# Mutating a minibinder against a PadR family regulator

The target is a PadR family transcriptional regulator from Enterobacterales.

Target sequence: MAMFNPFDDEDETCFHMAGRHHGGPFGAGRGGRGDFFGNGGRPTFLRGRKFSADELQLLLLALLEENASYGYELIKRLDEKSAGFYKPSPGVVYPALTWLEDVGYVTVTQEGTRKRYALAAEGTAWLAENRAMADAIMARLDHFAQQMNTMTEAMREAPTDFDPALRDAVAELRHQIHARHQSDPEVQRQMVTVLQTAIEALKKLPL

Starting binder: SKKIRRELQDIIAENEQELPNLFKEEALVVQEVEEAMDEGDSEELEEKEDELEDVMEEIQSTKKFLKMFKRALAAL

Modelled complex:
């Protein structure tokens, strides 16, 4: 019980959910994947945690309506707004931003080594025409954030008898393992041996 | 608290109700893939195979999400 960490699994479900989509309203073509913009197929908005390309485009416009941003900041803002549920990869977000620039919905200003995106007049008009859909997408993101916040509060309420020193030792162990996860195979085999030795020693302790 | 436990139970129930609908969707898309193969429509086949992959990924992510929330509930 006291060792609970719901994020210990190495699942990157949130990132993978954002990385697979067919394109926006302009790129969907015949569309085996539906969206609520009338491209045919089944609306992905209703199928759970995945955002279609069209949904991502509206989401990015809604974020830029709040504040102009760099591309990496938009990724961070999505992560923060969803309380960690949705953090799309740069490979999903930057092509969407390029498309929005190409159609004239956002403007780009070079600031040093980075591009700053801002909502353009045409993008404001498009967002206004699609306000109900944009609001629904934002509400869905908020719903996911509420679920993740409940998880966080459950973790704080979970009983733990861990001595702070034990907790800190476990955290440091995880850090040292992660620091070496891309090491050569011999180092990784040595890490397995170290961990197995530690596990066997722990098994000898009284319950 | 009882409030947090109830909220976790509601979240789990919501996602458990979603799984049967996703399985029904998967079955429908599998049928559409088979129909596209039988008709020899390679463009439609590619589109339906992509759709199938998307549905399968959504099922997997829903199962992982349920696993996370069930572990959180058990910890309380």
């Amino acid at each position: 019980m006291a060792m609970f960490n719901p994020f210990d699994d190495e699942d990157e479900t949130c990132f993978h959910m954002a990385g697979r989509h067919h394109g926006g309203p302009f790129g969907a073509g015949r569309g085996g994947r539906g969206d609520f913009f009338g491209n045919g197929g089944r609306p992905t908005f209703l199928r759970g945690r995945k955002f279609s390309a069209d949904e991502l485009q509206l989401l990015l416009l809604a974020l830029l309506e709040e504040n102009a941003s760099y591309g990496y900041e938009l990724i961070k803002r999505l992560d923060e707004k969803s309380a960690g549920f949705y953090k799309p990869s740069p490979g999903v977000v930057y092509p969407a931003l390029t498309w929005l620039e190409d159609v004239g919905y956002v403007t780009v200003t070079q600031e040093g080594t980075r591009k700053r995106y801002a909502l353009a007049a045409e993008g404001t008009a498009w967002l206004a025409e699609n306000r109900a859909m944009a609001d629904a997408i934002m509400a869905r993101l908020d719903h996911f954030a509420q679920q993740m916040n409940t998880m966080t509060e459950a973790m704080r309420e979970a009983p733990t008898d861990f001595d702070p020193a034990l907790r800190d030792a476990v955290a440091e162990l995880r850090h040292q393992i992660h620091a070496r996860h891309q090491s050569d195979p011999e180092v990784q085999r040595q890490m397995v041996t170290v961990l197995q030795t530690a596990i066997e020693a722990l098994k000898k302790l009284p319950l | 608290s009882k409030k947090i436990r109830r909220e976790l139970q509601d979240i789990i129930a919501e996602n458990e109700q979603e799984l049967p609908n996703l399985f029904k969707e998967e079955a429908l898309v599998v049928q559409e893939v088979e129909e596209a193969m039988d008709e020899g429509d390679s463009e439609e086949l590619e589109e339906k195979e992509d759709e199938l992959e998307d549905v399968m990924e959504e099922i997997q992510s829903t199962k992982k999400f349920l696993k996370m929330f069930k572990r959180a509930l058990a910890a309380l």

All structures and binding effects described here are computed, not measured.

1. What do I4L and I11T do in the binder's first helix? Predicted affinity falls. I4 originally rests against target E153, A154 and E157, and I11 against target Q147 and T150. The mutant cannot be placed reliably, so any loss of that packing is only an inference. The starting design remains the reference, the best so far.

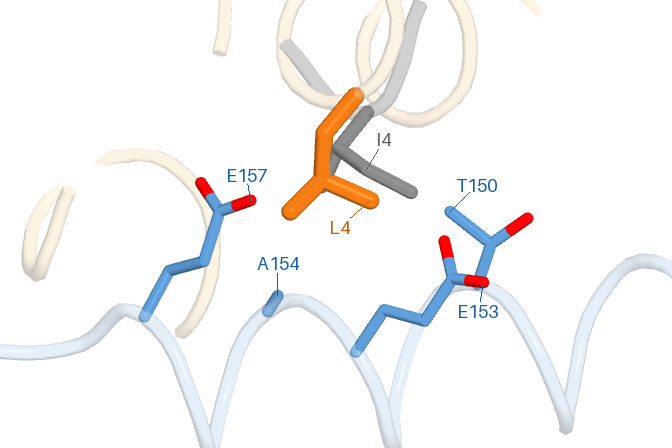
I4L near target T150, E153, A154 and E157, with the old side chain gray, the new one orange and target residues blue. Dashes in these pictures mark polar contacts in a single prediction; the text follows the consensus of the predictions, so the two can differ.

2. How about L28K with F65E? The pair is expected to hurt badly. L28 lies against target R42, while F65, in the second helix, meets target R49, F85 and Q147. No dependable pose emerges, but putting charges in place of hydrophobic contacts is a plausible cause.

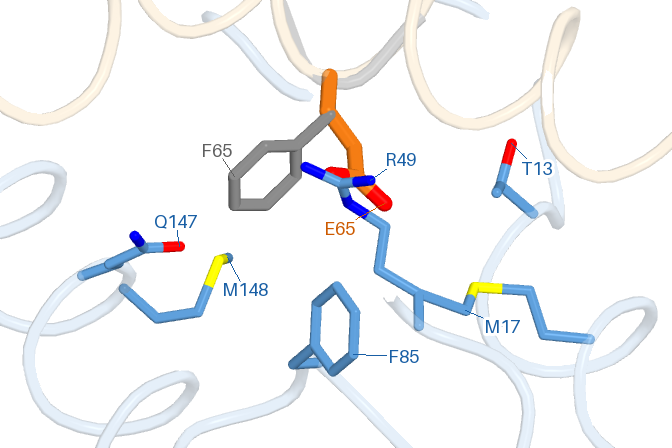
F65E laid onto the earlier pose, near target R49, F85, Q147 and M148.

3. What happens with I11T and D54Q? They are predicted to be neutral, and the reference stays. The smaller T11 keeps target Q147 but loses T150. Q54 trades a salt bridge to target K50 for contact with target H22. Neither original side chain seems indispensable in this pose.

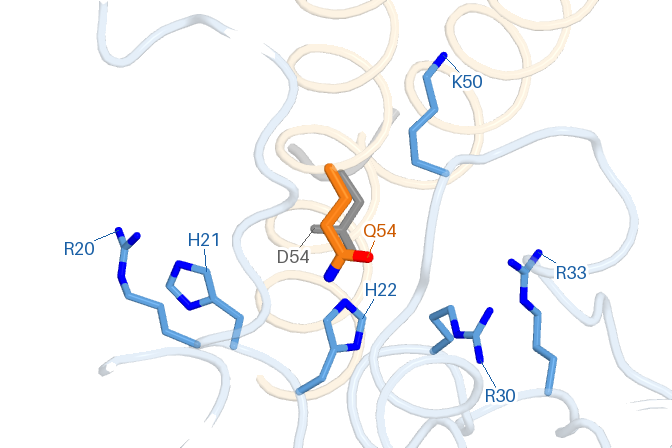
D54Q near target R20, H22 and K50.

4. What comes of E7Q and E51D? Predicted affinity rises sharply, and this mutant becomes the reference. Position 7 only grazes target T150 before and after, while shortening residue 51 ends its faint contact with target R42 and R47. The binder shifts and its F65 reaches target M148, but other contacts disappear, leaving the large gain mostly unexplained.

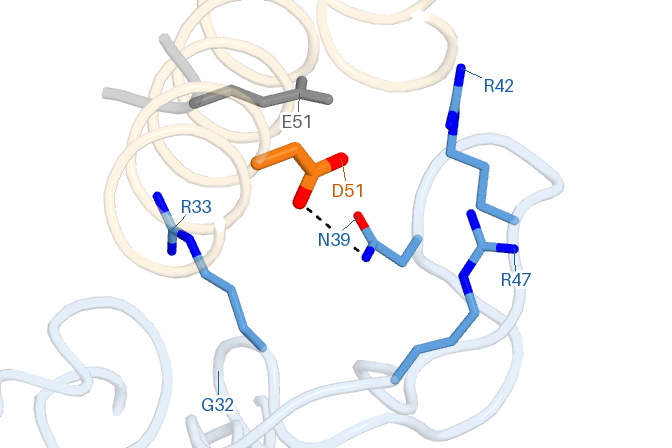
E51D near target R33, R42 and R47.

5. What is the effect of E32R with D54N? It is computed to be strongly unfavorable. Residue 32 has no stable target contact in either form. Uncharged N54 loses the salt bridge to target K50, and binder N15 loses its hydrogen bond to target R49. Since D54Q was tolerated earlier, the missing bridge may not be the whole story.

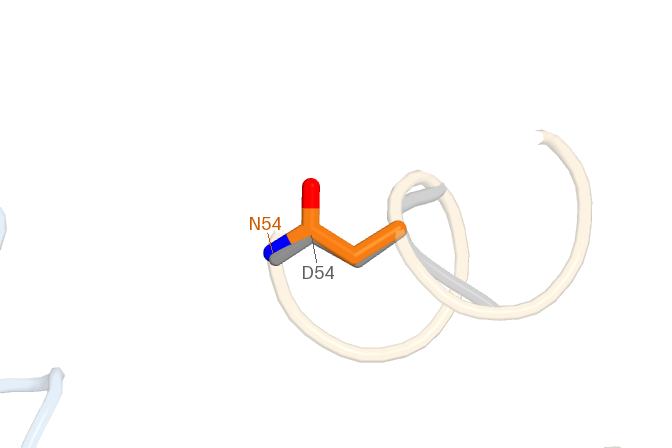
D54N, with the old binder laid onto the new pose and no target residue close enough to draw.

6. Where do E58N and A75R lead? They are predicted to improve binding and are carried forward. E58 contacts target G48 and hydrogen-bonds to the backbone of R49. N58 keeps these interactions and adds packing and a backbone hydrogen bond with target K50. An amide can both donate and accept hydrogen bonds, which may suit this loop. Residue 75 only brushes target A158 and P159 either way, though its contribution cannot be separated.

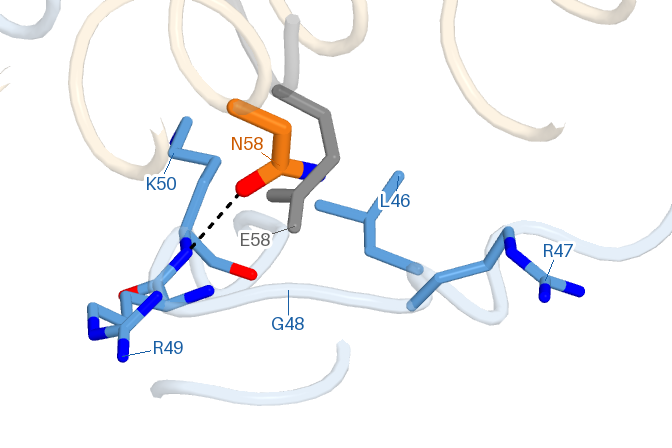
E58N beside target G48, R49 and K50.

7. How do D54T and T62P fare? Predicted affinity drops steeply, and the complex has no trustworthy pose. In the reference, D54 sits against target L46 and K50, and T62 skims target R49. Proline lacks the backbone NH that helical hydrogen bonding needs, so it may disrupt the second helix. The β-branched threonine could add to the problem.

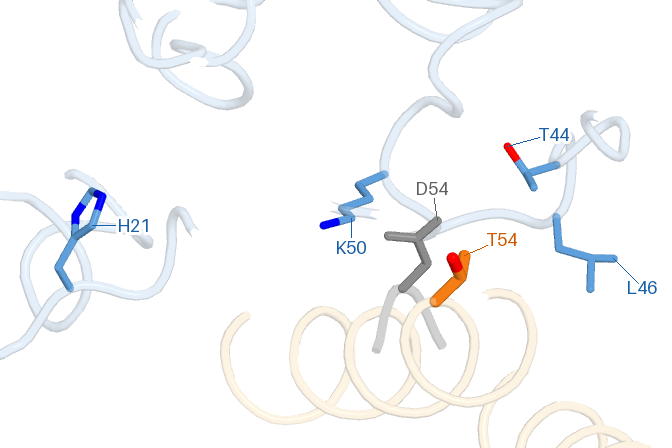
D54T near target T44, L46 and K50.

8. What about E53T and F69T? These are predicted to be highly deleterious. Residue 53 gives up only a marginal contact with target H16. F69, however, presses against target Q147 and M151, whereas T69 scarcely reaches M151. Binder F65 also moves away from target R49 and M148. Losing the large ring at 69 is the likelier cause.

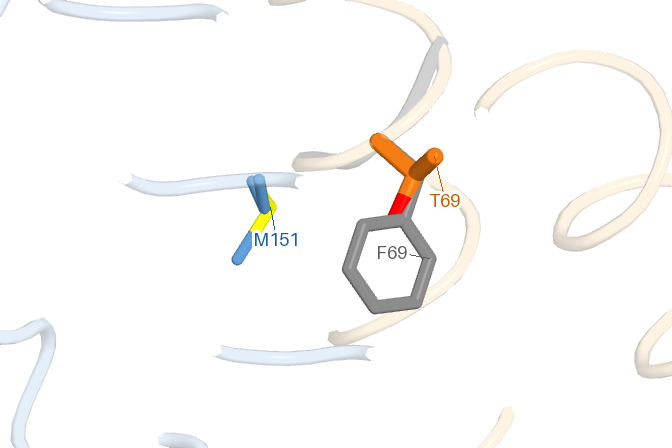
F69T beside target M151, with the old binder laid onto the new pose.

9. What follows from E32K and R71N? They are expected to hurt considerably. Neither position holds a lasting target contact before or after, so direct interactions do not explain it. The binder does shift, and its E18 and L22 both let go of target R47.

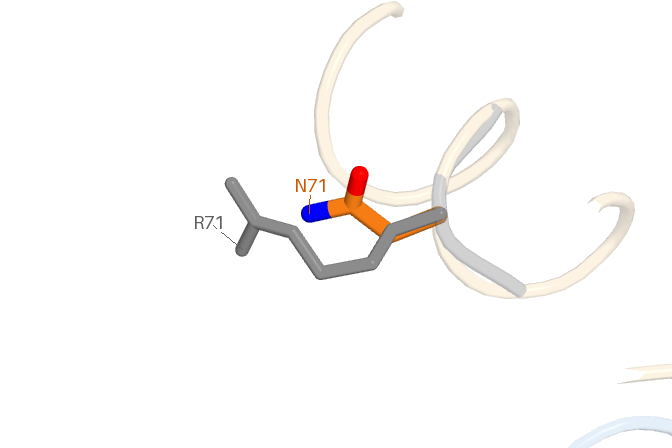
R71N, with the old binder laid onto the new pose and no target residue near enough to show.

10. What do I4N and D51Y change? Predicted affinity holds level, so neither is kept. N4 loses target E153 but stays against A154 and hydrogen-bonds to E157. Y51 replaces a salt bridge to target R30, present in the current reference, with packing against target R42 and L46. The gains and losses may cancel.

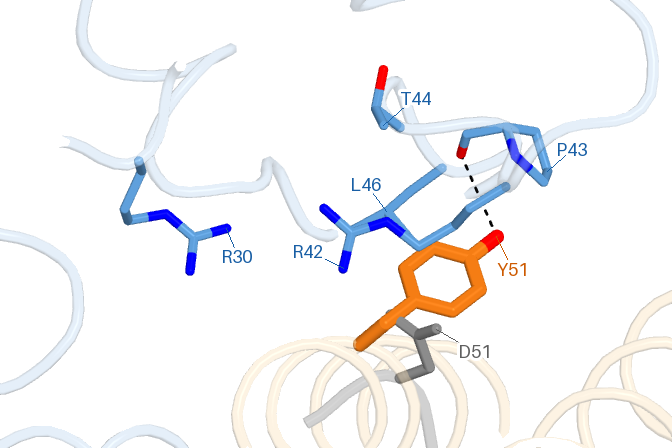
D51Y near target R30, R42 and L46.

11. How does the binder respond to N15Y and N58E? They are predicted to impair binding. Y15 lies against target R49 and Q147, keeping the asparagine's hydrogen bond to Q147 but not the one to R49. E58 makes only glancing contact with the target loop and loses the backbone hydrogen bonds to R49 and K50. This fits a preference for asparagine at 58, although Y15 may share the blame.

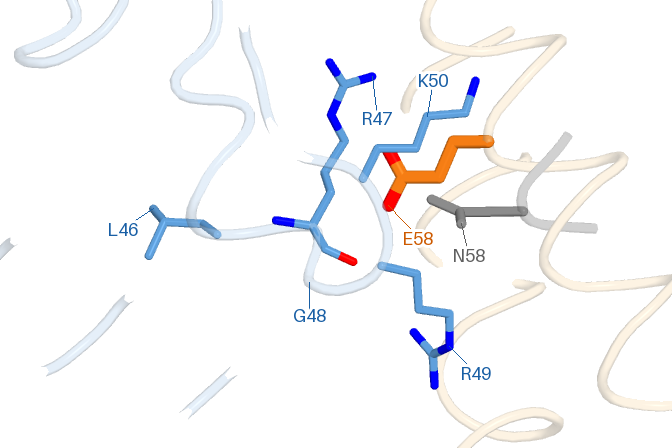
N58E beside target R47, G48, R49 and K50.

12. What do E25Q and K64R bring? The combination is computed to be unfavorable. E25 rests on target R47, while Q25 hardly reaches R47 or L46. R64 loses the lysine's faint contact with target E12. Removing a negative charge beside an arginine may account for the decline.

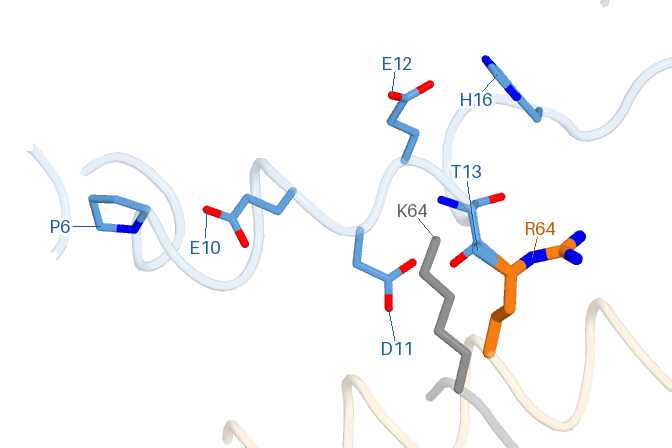
K64R near target D11, E12 and T13.

13. What happens when N58D joins S61D? Predicted affinity falls a long way. D58 still touches target G48 but loses the hydrogen bonds to the R49 and K50 backbone. Aspartate has asparagine's shape without its side-chain donor, which may matter here. Residue 61 merely swaps a slight contact with target R49 for one with K50. Even this basic loop does not seem to reward just any added acid.

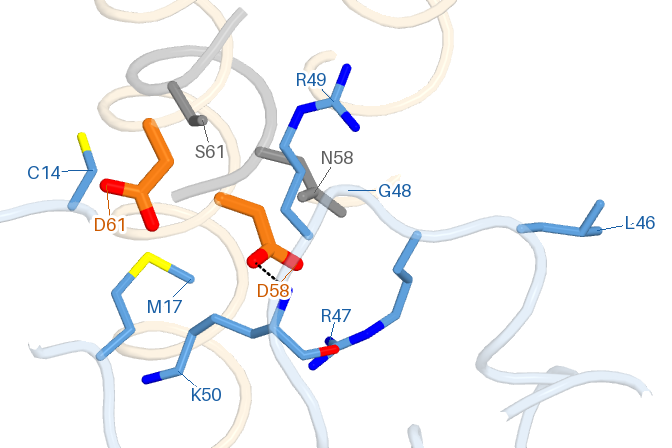
N58D and S61D near target G48, R49 and K50.

14. How do E39R and F65Y perform? They are expected to help, and the mutant takes over as the reference. Residue 39 makes no persistent target contact in either form. Y65 keeps an aromatic ring against target R49 and M148 but loses F85. Its hydroxyl may suit these partly polar surroundings, though the contacts do not clearly explain the gain.

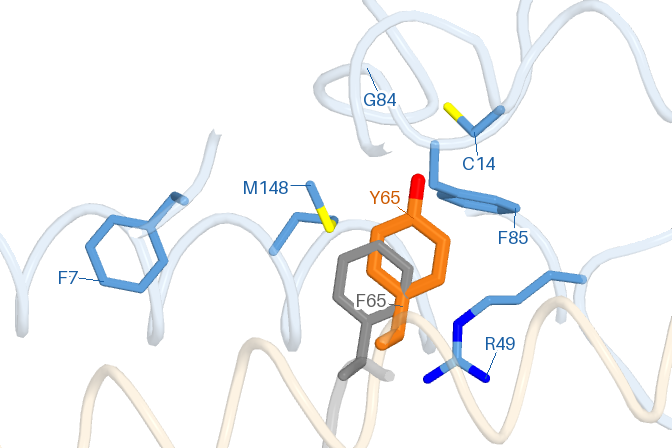
F65Y near target R49, F85 and M148.

15. What is the result of I4L with Y65E? It is predicted to impair binding severely. L4 retains the isoleucine's contacts with target E153, A154 and E157. E65 forms a salt bridge to target R49 and touches F85, but loses M148. Both mutants with glutamate at 65 fare very poorly, suggesting that a salt bridge cannot replace the ring. Still, I4L also appeared in an earlier unfavorable pair.

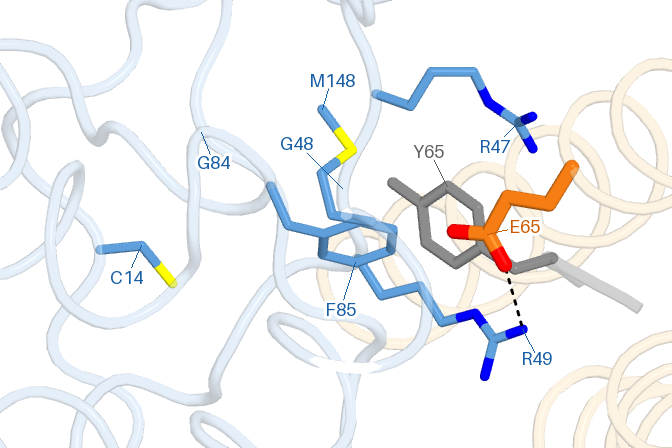
Y65E near target R49, F85 and M148.

16. What do E57G and F69S do? They are computed to be very unfavorable, and the mutant's placement is uncertain. Glycine removes the side chain that forms a salt bridge with target K50, and it tends to destabilize helices. Serine removes the ring that covers target Q147 and M151, echoing F69T.

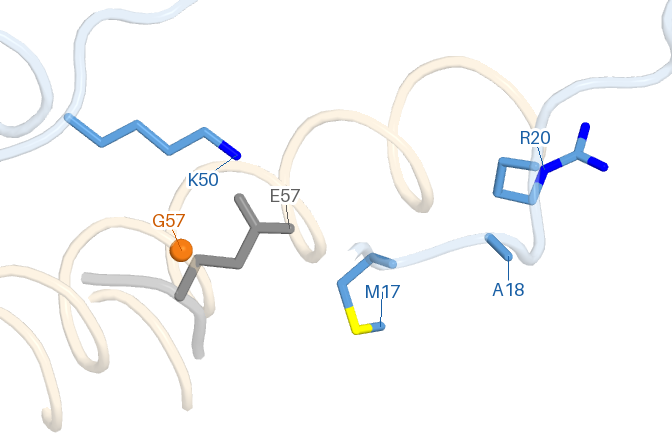
E57G near target M17, R20 and K50.

The best design is mutant 14, which carries E7Q, E39R, E51D, E58N, F65Y and A75R. Its modelled interface is confident, and its predicted binding is far better than that of the start.

Final binder: SKKIRRQLQDIIAENEQELPNLFKEEALVVQEVEEAMDRGDSEELEEKEDDLEDVMENIQSTKKYLKMFKRALARL

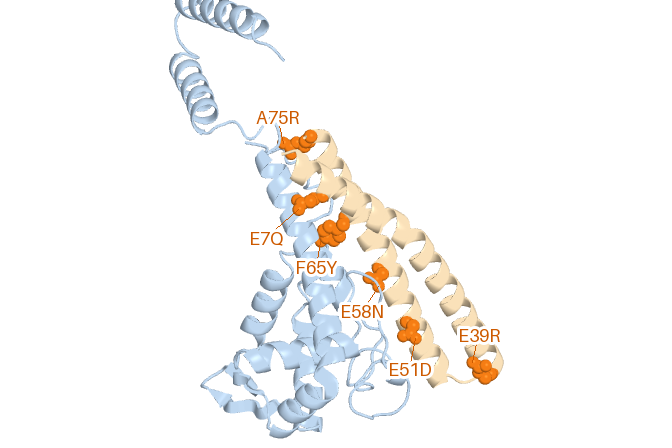
The final complex, with the target pale blue, the binder pale orange and side chains that differ from the start as orange spheres.

So what does this target want? Mutations were always paired, so single-position lessons are inferences. Along the target helix from H143 to E157, the predictions favor aromatic rings at binder positions 65 and 69: tyrosine or phenylalanine between target R49 and M148, and phenylalanine on target Q147 and M151. Binder I4, L8, I11, M68 and L76 extend the packing, although 4 and 11 can tolerate some polar replacements. Binder E14 and N15 add hydrogen bonds to target Q147.

At the target's basic R47 to K50 loop, the predictions favor asparagine at binder position 58 for backbone hydrogen bonds. Around it, the best design places its acidic E18 and E25 by target R47, and D54 and E57 by target K50. The changes to avoid, by these predictions, are acids at 58 or 65, small polar residues at 69, and proline or glycine within the second helix. Positions with little target contact also deserve care, since changing them can shift the whole pose and raise or lower predicted affinity.